The target is a bacterial MazF family transcriptional regulator: MSQSPRRGDIWITDTGIRVLIISSTVYNEIPSEPTVIVVPVFDTEPDTGFGVDLGENDWAAPGLIASLRKARLTELRRRIGIQALTDVNNMLFRILATPDR

The starting binder is a nanobody of 122 residues: QVQLQESGGGLVQPGGSLRLSCAASGFLFDKDVLSWVRQAPGEGREWVSAIIWIQGAKFYADSVKGRFTIARDNVKNTLYLLMDSLKSDDTAVYYCARAPSILRPDDPDTIWGQGTQVTVSS

Predicted starting complex, target first:
Amino acid sequence: MSQSPRRGDIWITDTGIRVLIISSTVYNEIPSEPTVIVVPVFDTEPDTGFGVDLGENDWAAPGLIASLRKARLTELRRRIGIQALTDVNNMLFRILATPDR
Amino acid sequence: QVQLQESGGGLVQPGGSLRLSCAASGFLFDKDVLSWVRQAPGEGREWVSAIIWIQGAKFYADSVKGRFTIARDNVKNTLYLLMDSLKSDDTAVYYCARAPSILRPDDPDTIWGQGTQVTVSS
Repeated sequence: MSQSPRRGDIWITDTGIRVLIISSTVYNEIPSEPTVIVVPVFDTEPDTGFGVDLGENDWAAPGLIASLRKARLTELRRRIGIQALTDVNNMLFRILATPDR
Repeated sequence: QVQLQESGGGLVQPGGSLRLSCAASGFLFDKDVLSWVRQAPGEGREWVSAIIWIQGAKFYADSVKGRFTIARDNVKNTLYLLMDSLKSDDTAVYYCARAPSILRPDDPDTIWGQGTQVTVSS
């Protein structure tokens, strides 16, 4: 019926919040896996400086990465390009890999 | 006891403006996801806007983008919804809600206010 979510998709969820799919399309296609890995997408830049501009007034918040049930995805909005995905990956790396002082 | 209290609703003509407020008693918003949700008679809930309190990141439903503004006041621990260019379709009860996650706003631990009526009629 509906396609599996693809990495780089922005979907609207059943509550109206947008999410960016960051789990790989191969992972998302596993039939026994009910979830995808996402970051929320906002209309404004996060104040923390760890937001990623996805264009079209979409701002990813990689620090809010989470697992989400596929069933909560209701409508594909658009797909972002590889550079924007790379920017998200790089921000996640900065969030996770910055050493303590 | 933890409570949310909305205020600022009322009757307004199309094209008019209102400011809704939501104040917490019994807790600070500091880590929370705060949302405005509306429900028109006979319809389901529609998530209107949300803010991650400490981060300041904001979400707006497509139906309200450019017309509504969510804002916070950390000193007063108060959430606002500034509504401009109101239309009859905006008529609803508006609820303030606090959720543990932006991705699970319907979590059983979500705290809801009592609601405030906004009526837009010519």

Residues are numbered sequentially along each chain, not by an antibody scheme. The structures are computed, and the effect of each swap is inferred from them, not measured.

The site consists mostly of strands and loops. The binder's CDR2 runs along target F42 to T48, making backbone hydrogen bonds, and also covers target G16 and I17. CDR3 sets I102 against a hydrophobic patch of target I17, P40 and F42, and pairs D106 with target R72, which lies in a helix. The framework adds further salt bridges. Each variant is made from the parent, the best design so far, and compared with it. Residues belong to the binder unless marked as the target's.

F59L/L103R, with one swap in CDR2 and one in CDR3, ranks far worse than the starting design. In the parent, F59 rests on target G16 and I17, while L103 grazes a largely nonpolar surface that includes target V38, A66 and L68. Arginine would bring a positive charge to that surface, close to target R72. This is a plausible cost, but the variant has no reliable modelled placement to confirm it.

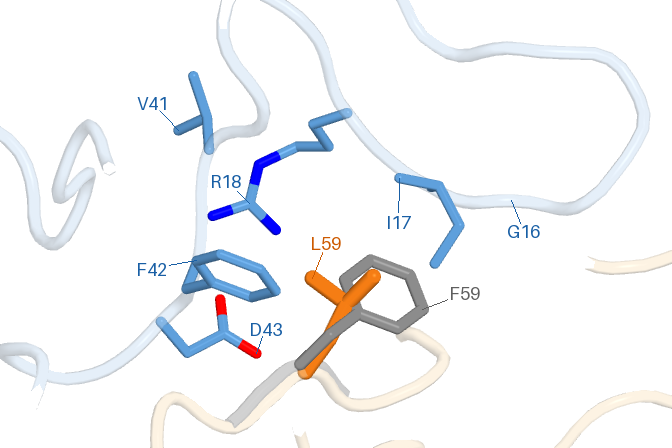
F59L near target G16, I17 and F42, with the old side chain gray, the new one orange and target residues blue. Here and below, any dashes link polar atoms that lie close in one sampled model; the text counts only contacts that most of the models share.

A57I/F59T is predicted to bind worse. The methyl group of A57 sits against target F42 and P46, where a branched isoleucine may be too bulky, and threonine removes the ring that covers target G16 and I17. The new complex is too uncertain to show which change matters.

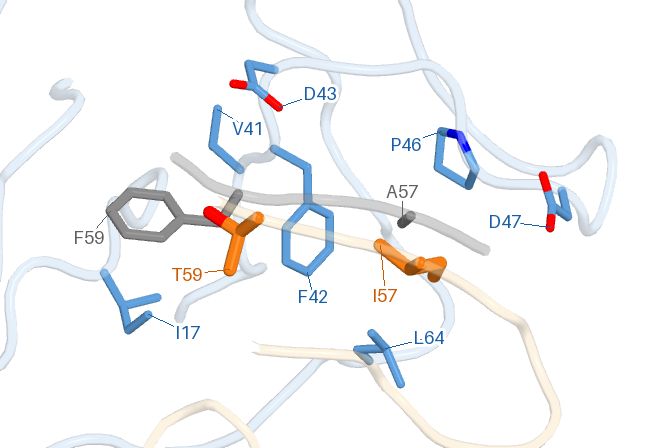
A57I and F59T beside target I17, F42 and P46.

With L103D/R104L, predicted affinity is much lower. R104 has no steady partner in the parent, so suspicion falls on position 103, where a carboxylate would have to shed water to approach target V38 and L68. That remains an inference, since the variant finds no dependable position on the target.

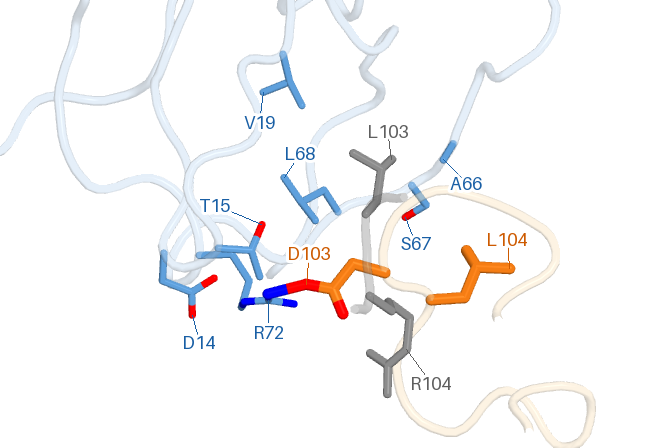
L103D and R104L near target V19, A66, L68 and R72.

I102D/D106A is predicted to impair binding severely. No trustworthy structure emerges, but the parent shows what is at stake. Aspartate puts a charge where I102 meets target I17, P40 and F42, and alanine cannot keep the salt bridge from D106 to target R72. Either could account for the drop.

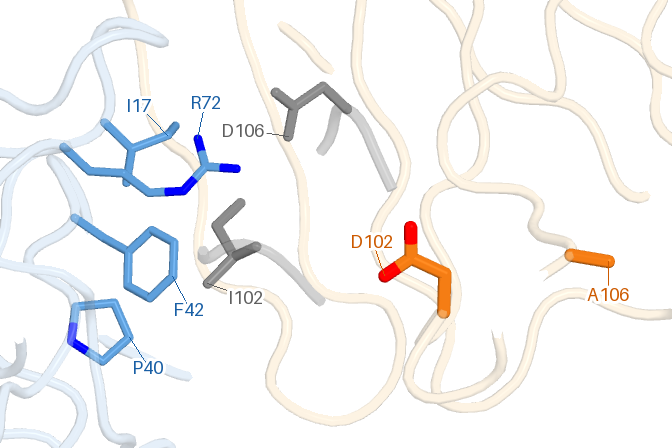
I102D and D106A laid onto the parent's pose, with target I17, P40, F42 and R72.

Q55G/F59S ranks better and becomes the parent. Glycine gives up the glutamine's contact with target T48 but keeps the hydrogen bond to target D47, which runs between backbones and needs no side chain. Serine leaves target G16 and I17 and only brushes target R18 and V41 to D43. Framework W47 shifts from target T15 to G16, and I52 loses target L64. These changes are mostly losses, so the contacts do not explain the gain.

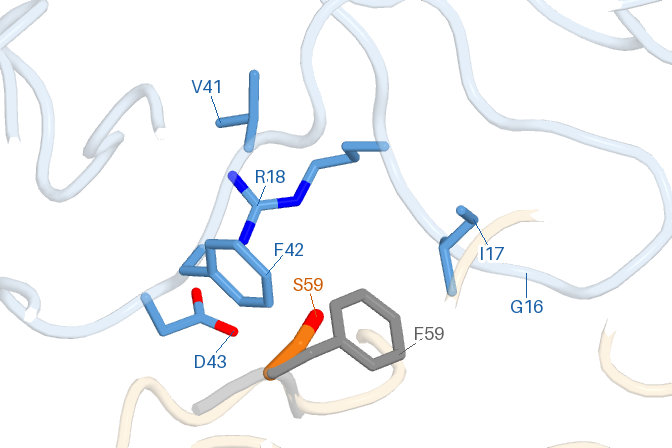
F59S among target G16, I17, R18, F42 and D43.

S59Y/R104G underperforms the new parent by a wide margin in silico. Both original residues touch the target only lightly, R104 at target S67 and R72, and the variant's placement is unresolved. Size alone is a weak explanation, since phenylalanine fits at 59 in the starting design. The tyrosine hydroxyl may be awkward, or glycine may loosen CDR3.

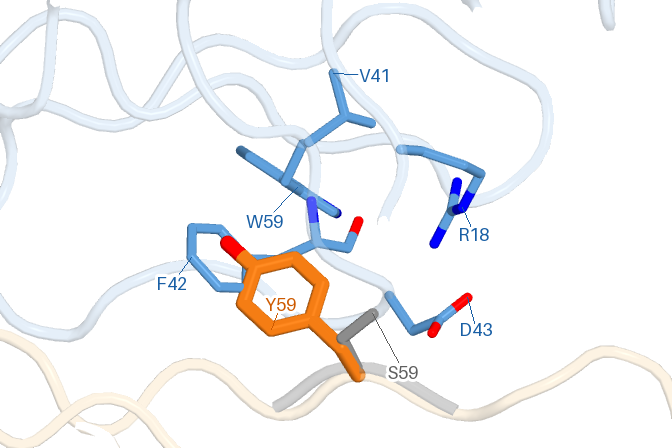
S59Y superimposed on the parent's pose beside target R18, V41, F42 and D43.

K31N/G55E/A57L/S59Y ranks far worse. K31, in CDR1, has no consistent contact, but the other swaps all alter CDR2 where it meets the target. Glutamate would bring a negative charge near target D47, leucine could crowd target F42 and P46, and tyrosine again occupies 59. With four swaps and no credible complex, the cause stays open.

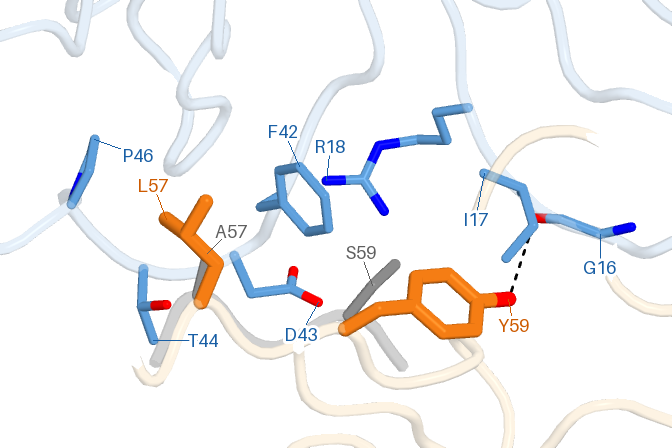
A57L and S59Y with target I17, F42, D43 and P46.

For I102L/R104D, predicted affinity is lower. Leucine reaches the same target I17, P40 and F42 as isoleucine, D104 forms a new salt bridge with target R72, and W47 regains target T15. Nothing in these contacts accounts for the decline. An added salt bridge need not be a net gain, because both charges give up favorable interactions with water to form it.

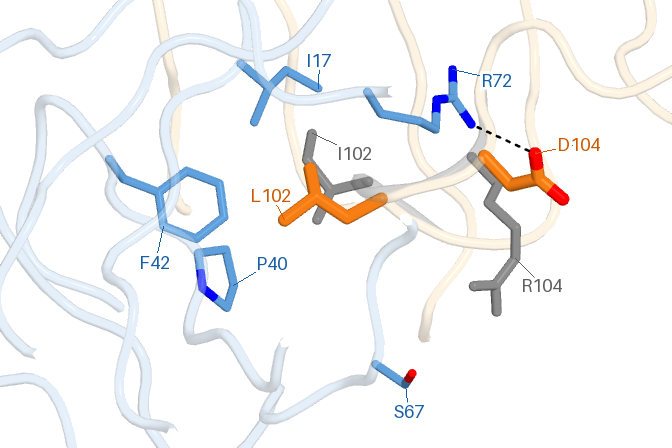
I102L and R104D near target I17, P40, F42 and R72.

S59K/P105Y is predicted to bind far worse. Lysine would put a long, positive side chain near target R18. P105 leans on target T15, and its ring restricts the CDR3 backbone in a way tyrosine cannot. Repulsion and a change of loop shape are both reasonable guesses, though the variant cannot be placed with confidence.

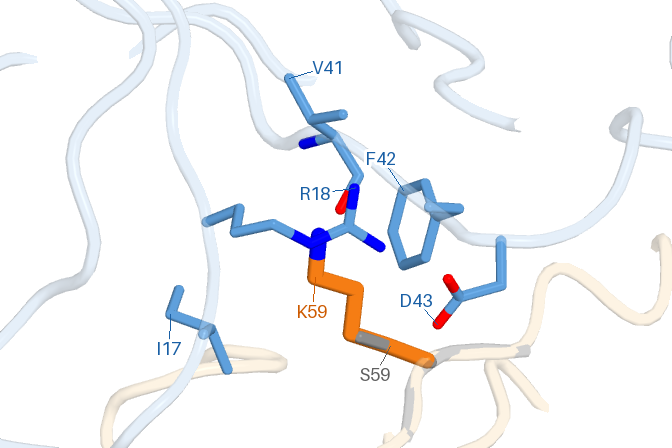
S59K overlaid on the parent's pose, with target I17, R18, F42 and D43.

G55P/A57I also ranks far below the parent. G55 shares a backbone hydrogen bond with target D47, and proline, with no amide hydrogen and few allowed conformations, may disrupt that arrangement. Isoleucine again enlarges the residue facing target F42 and P46. Like the earlier variants with a bulkier 57, this one has no well-defined binding mode.

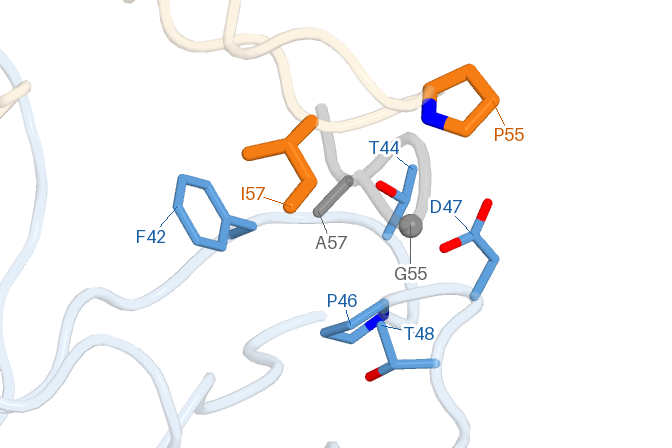
G55P and A57I beside target F42, P46, D47 and T48.

K58T/D106P is predicted to impair binding greatly. K58 lies against target T44 and makes backbone hydrogen bonds with target D43 and T44, which threonine could in principle keep. Proline at 106, however, removes the charge that pairs with target R72 and constrains the loop. The modelled complex is too doubtful to separate these effects.

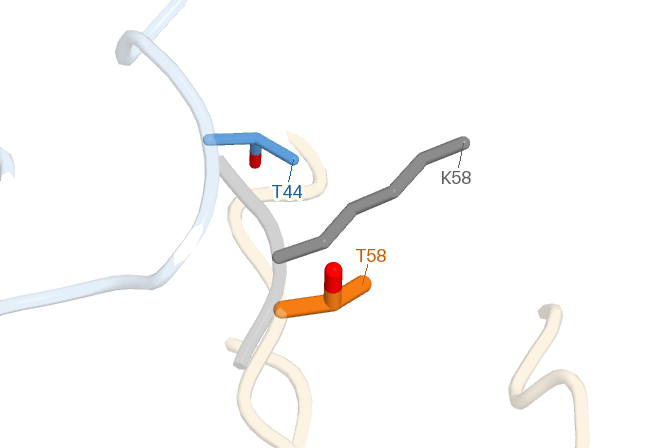
K58T next to target T44.

L103I/D106A underperforms in silico. In the current parent, L103 nestles against target I17 and V38. Isoleucine instead meets target V38, A66 and L68 and adds a backbone hydrogen bond to target R72, while A106 makes no lasting contact. Since 103 remains well engaged, the lost salt bridge to target R72 is the likelier cost.

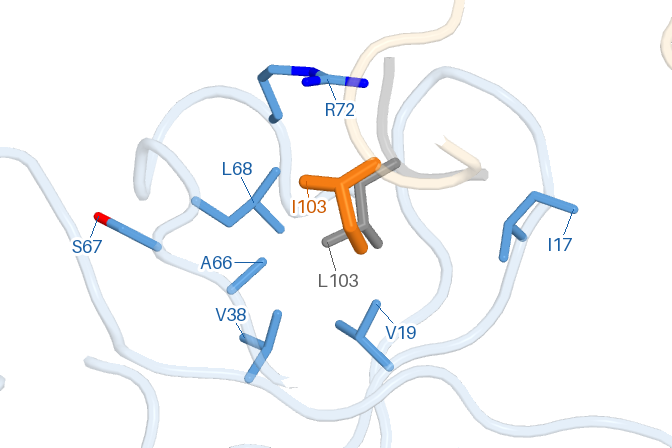
L103I among target I17, V38, A66, L68 and R72.

With K58Q/S59I, predicted affinity is far lower. Glutamine preserves the interactions of K58 with target D43 and T44, as expected when the hydrogen bonds use the backbone. Isoleucine turns the light touch of S59 into firmer contact with target I17 and F42. The interface looks intact, which leaves the large drop unexplained.

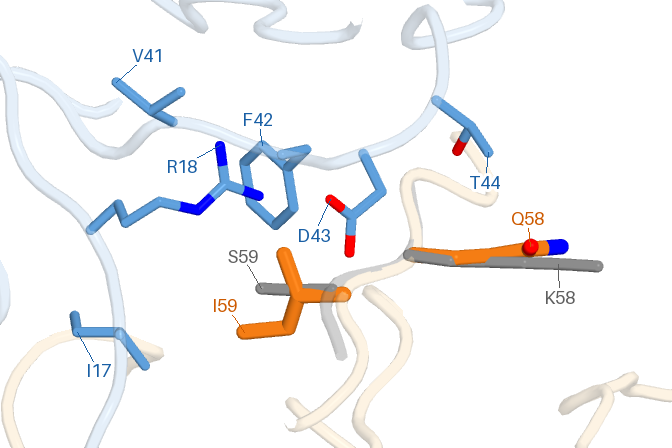
K58Q and S59I with target I17, F42, D43 and T44.

L103E/R104A ranks much worse. Glutamate makes a backbone hydrogen bond to target R72 but loses the leucine's hydrophobic contacts with target I17 and V38. A104, like the arginine before it, only skims target R72. Elsewhere W47 recovers target T15 and I52 recovers target L64, without rescuing the variant. Taken with the arginine and aspartate variants, this suggests that a charge of either sign suits 103 poorly.

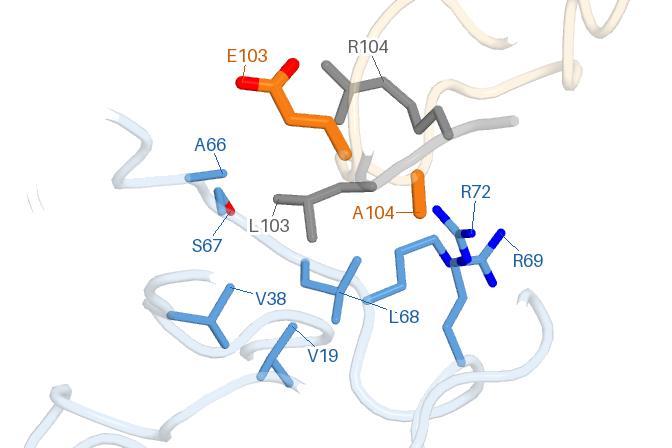
L103E and R104A near target V38, A66, L68 and R72.

I54K/G55Q/G56A/I102Y is predicted to improve binding, and all four swaps pass into the new parent. Tyrosine lays an aromatic ring on target I17, P40 and F42, where isoleucine sat. Restoring Q55 brings back the contact with target T48 while keeping the backbone bond to target D47. K54 has no steady partner, A56 just reaches target T44 and D47, and S59 now rests on target F42. A broad ring may cover the hydrophobic patch better, but the CDR2 swaps could equally contribute.

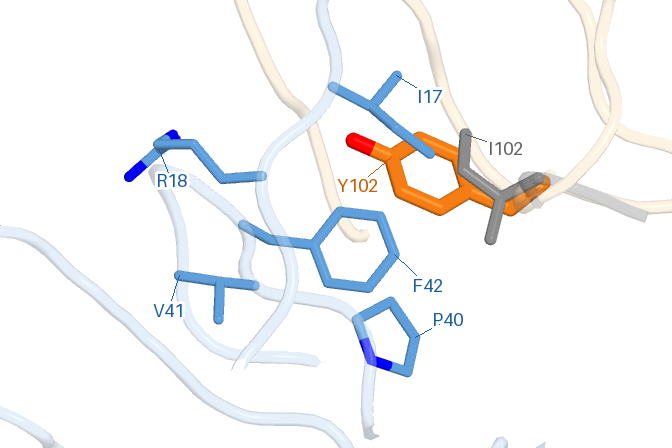
I102Y against target I17, P40 and F42.

Q55S/A57S is predicted to bind worse than this parent. S55 retains the backbone bond to target D47 but no longer reaches target T48. S57 stays on target F42 and loses target P46, perhaps because a hydroxyl suits that nonpolar spot less well than a plain methyl group. The first loss is harder to blame, since the earlier variant carrying Q55G ranks better without that contact.

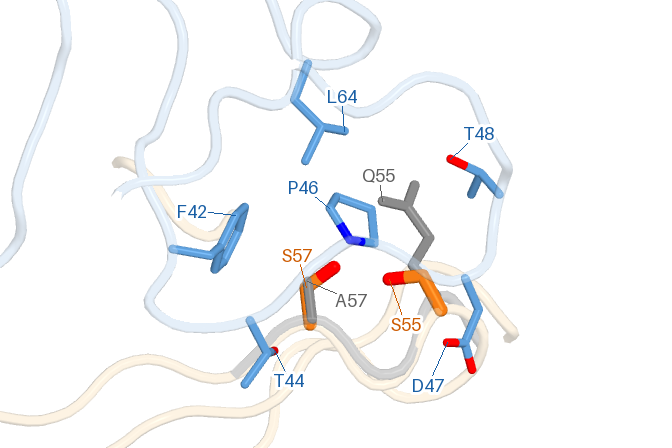
Q55S and A57S beside target F42, P46, D47 and T48.

S59K/R104G underperforms badly in silico. Lysine replaces a small residue lying on target F42 and again brings positive charge toward target R18. Glycine removes a side chain that only grazes target R72, but it may also make CDR3 more flexible. No reliable complex results, as with the earlier variants carrying either swap, and neither is tested alone.

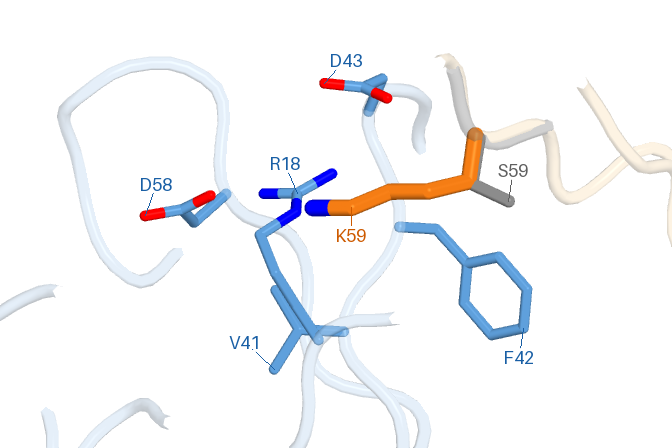
S59K laid onto the parent's pose near target R18, V41, F42 and D43.

S59W/Y102F has higher predicted affinity, and both swaps are kept. Tryptophan trades the serine's contact with target F42 for target G16 and I17, the surface that F59 covers in the starting design. W47 loses those same two residues, so the new ring appears to take over its role, and L103 loses target A66. F102 holds target I17, P40 and F42, so these contacts do not require the tyrosine hydroxyl. The gain belongs to the pair.

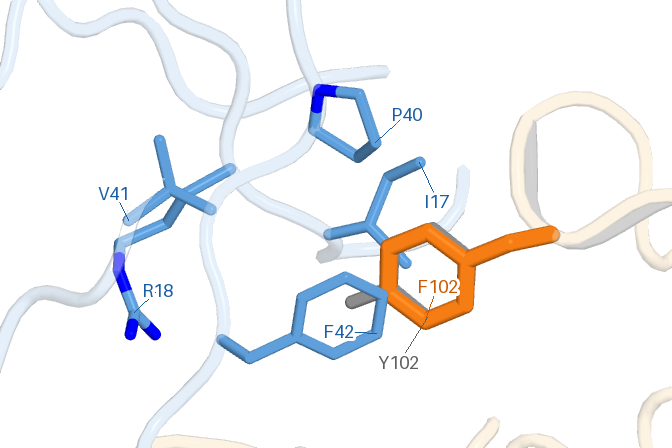
Y102F with target I17, P40 and F42.

I52V/D106S ranks far worse. Valine keeps the isoleucine's contact with target F42 and adds target L64. Serine loses the salt bridge to target R72 and most of the aspartate's contact with target T15. L103 gains target A66 and a backbone hydrogen bond to target R72, evidently too little to compensate. The missing charge is the likelier cause, as every variant that replaces D106 ranks below its parent, though always alongside another swap.

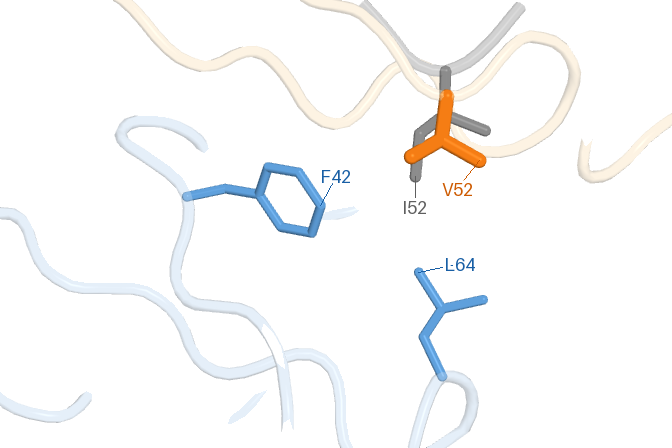
I52V beside target F42 and L64.

The best design overall is the S59W/Y102F variant, which differs from the start by I54K/G56A/F59W/I102F: QVQLQESGGGLVQPGGSLRLSCAASGFLFDKDVLSWVRQAPGEGREWVSAIIWKQAAKWYADSVKGRFTIARDNVKNTLYLLMDSLKSDDTAVYYCARAPSFLRPDDPDTIWGQGTQVTVSS

It ranks far better than the starting design, and its predicted interface is moderately confident.

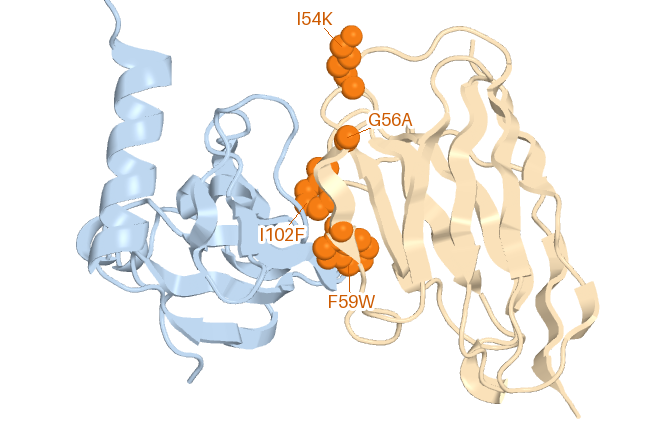
The final complex, with the target pale blue, the binder pale orange and the side chains that differ from the start as orange spheres.

The predictions favor a binder that covers the hydrophobic surface around target I17, P40 and F42 from both CDR2 and CDR3. Because every variant combines swaps, the preferences at single positions are inferences. In CDR3 they point to an aromatic ring at 102, leucine at 103 toward target V38, proline kept at 105 against target T15, and aspartate at 106 to pair with target R72.

In CDR2, positions 55 and 58 supply backbone hydrogen bonds to target D47 and D43, while I52 and a small, nonpolar A57 sit against target F42. Position 59 follows no simple size rule. Tryptophan, over target G16 and I17, is in the best design and serine also appears in an improved variant, whereas leucine, isoleucine, threonine, tyrosine and lysine appear only in poorer ones. From the framework, Y60 and K65 engage target D43, and D62 pairs with target R77.

The predictions disfavor charge at 102 or 103, larger side chains at 57, proline at 55 and loss of the acid at 106. They also favor leaving K58 and R104 in place, although the contacts do not show why, and R104 even sits near the like charge of target R72.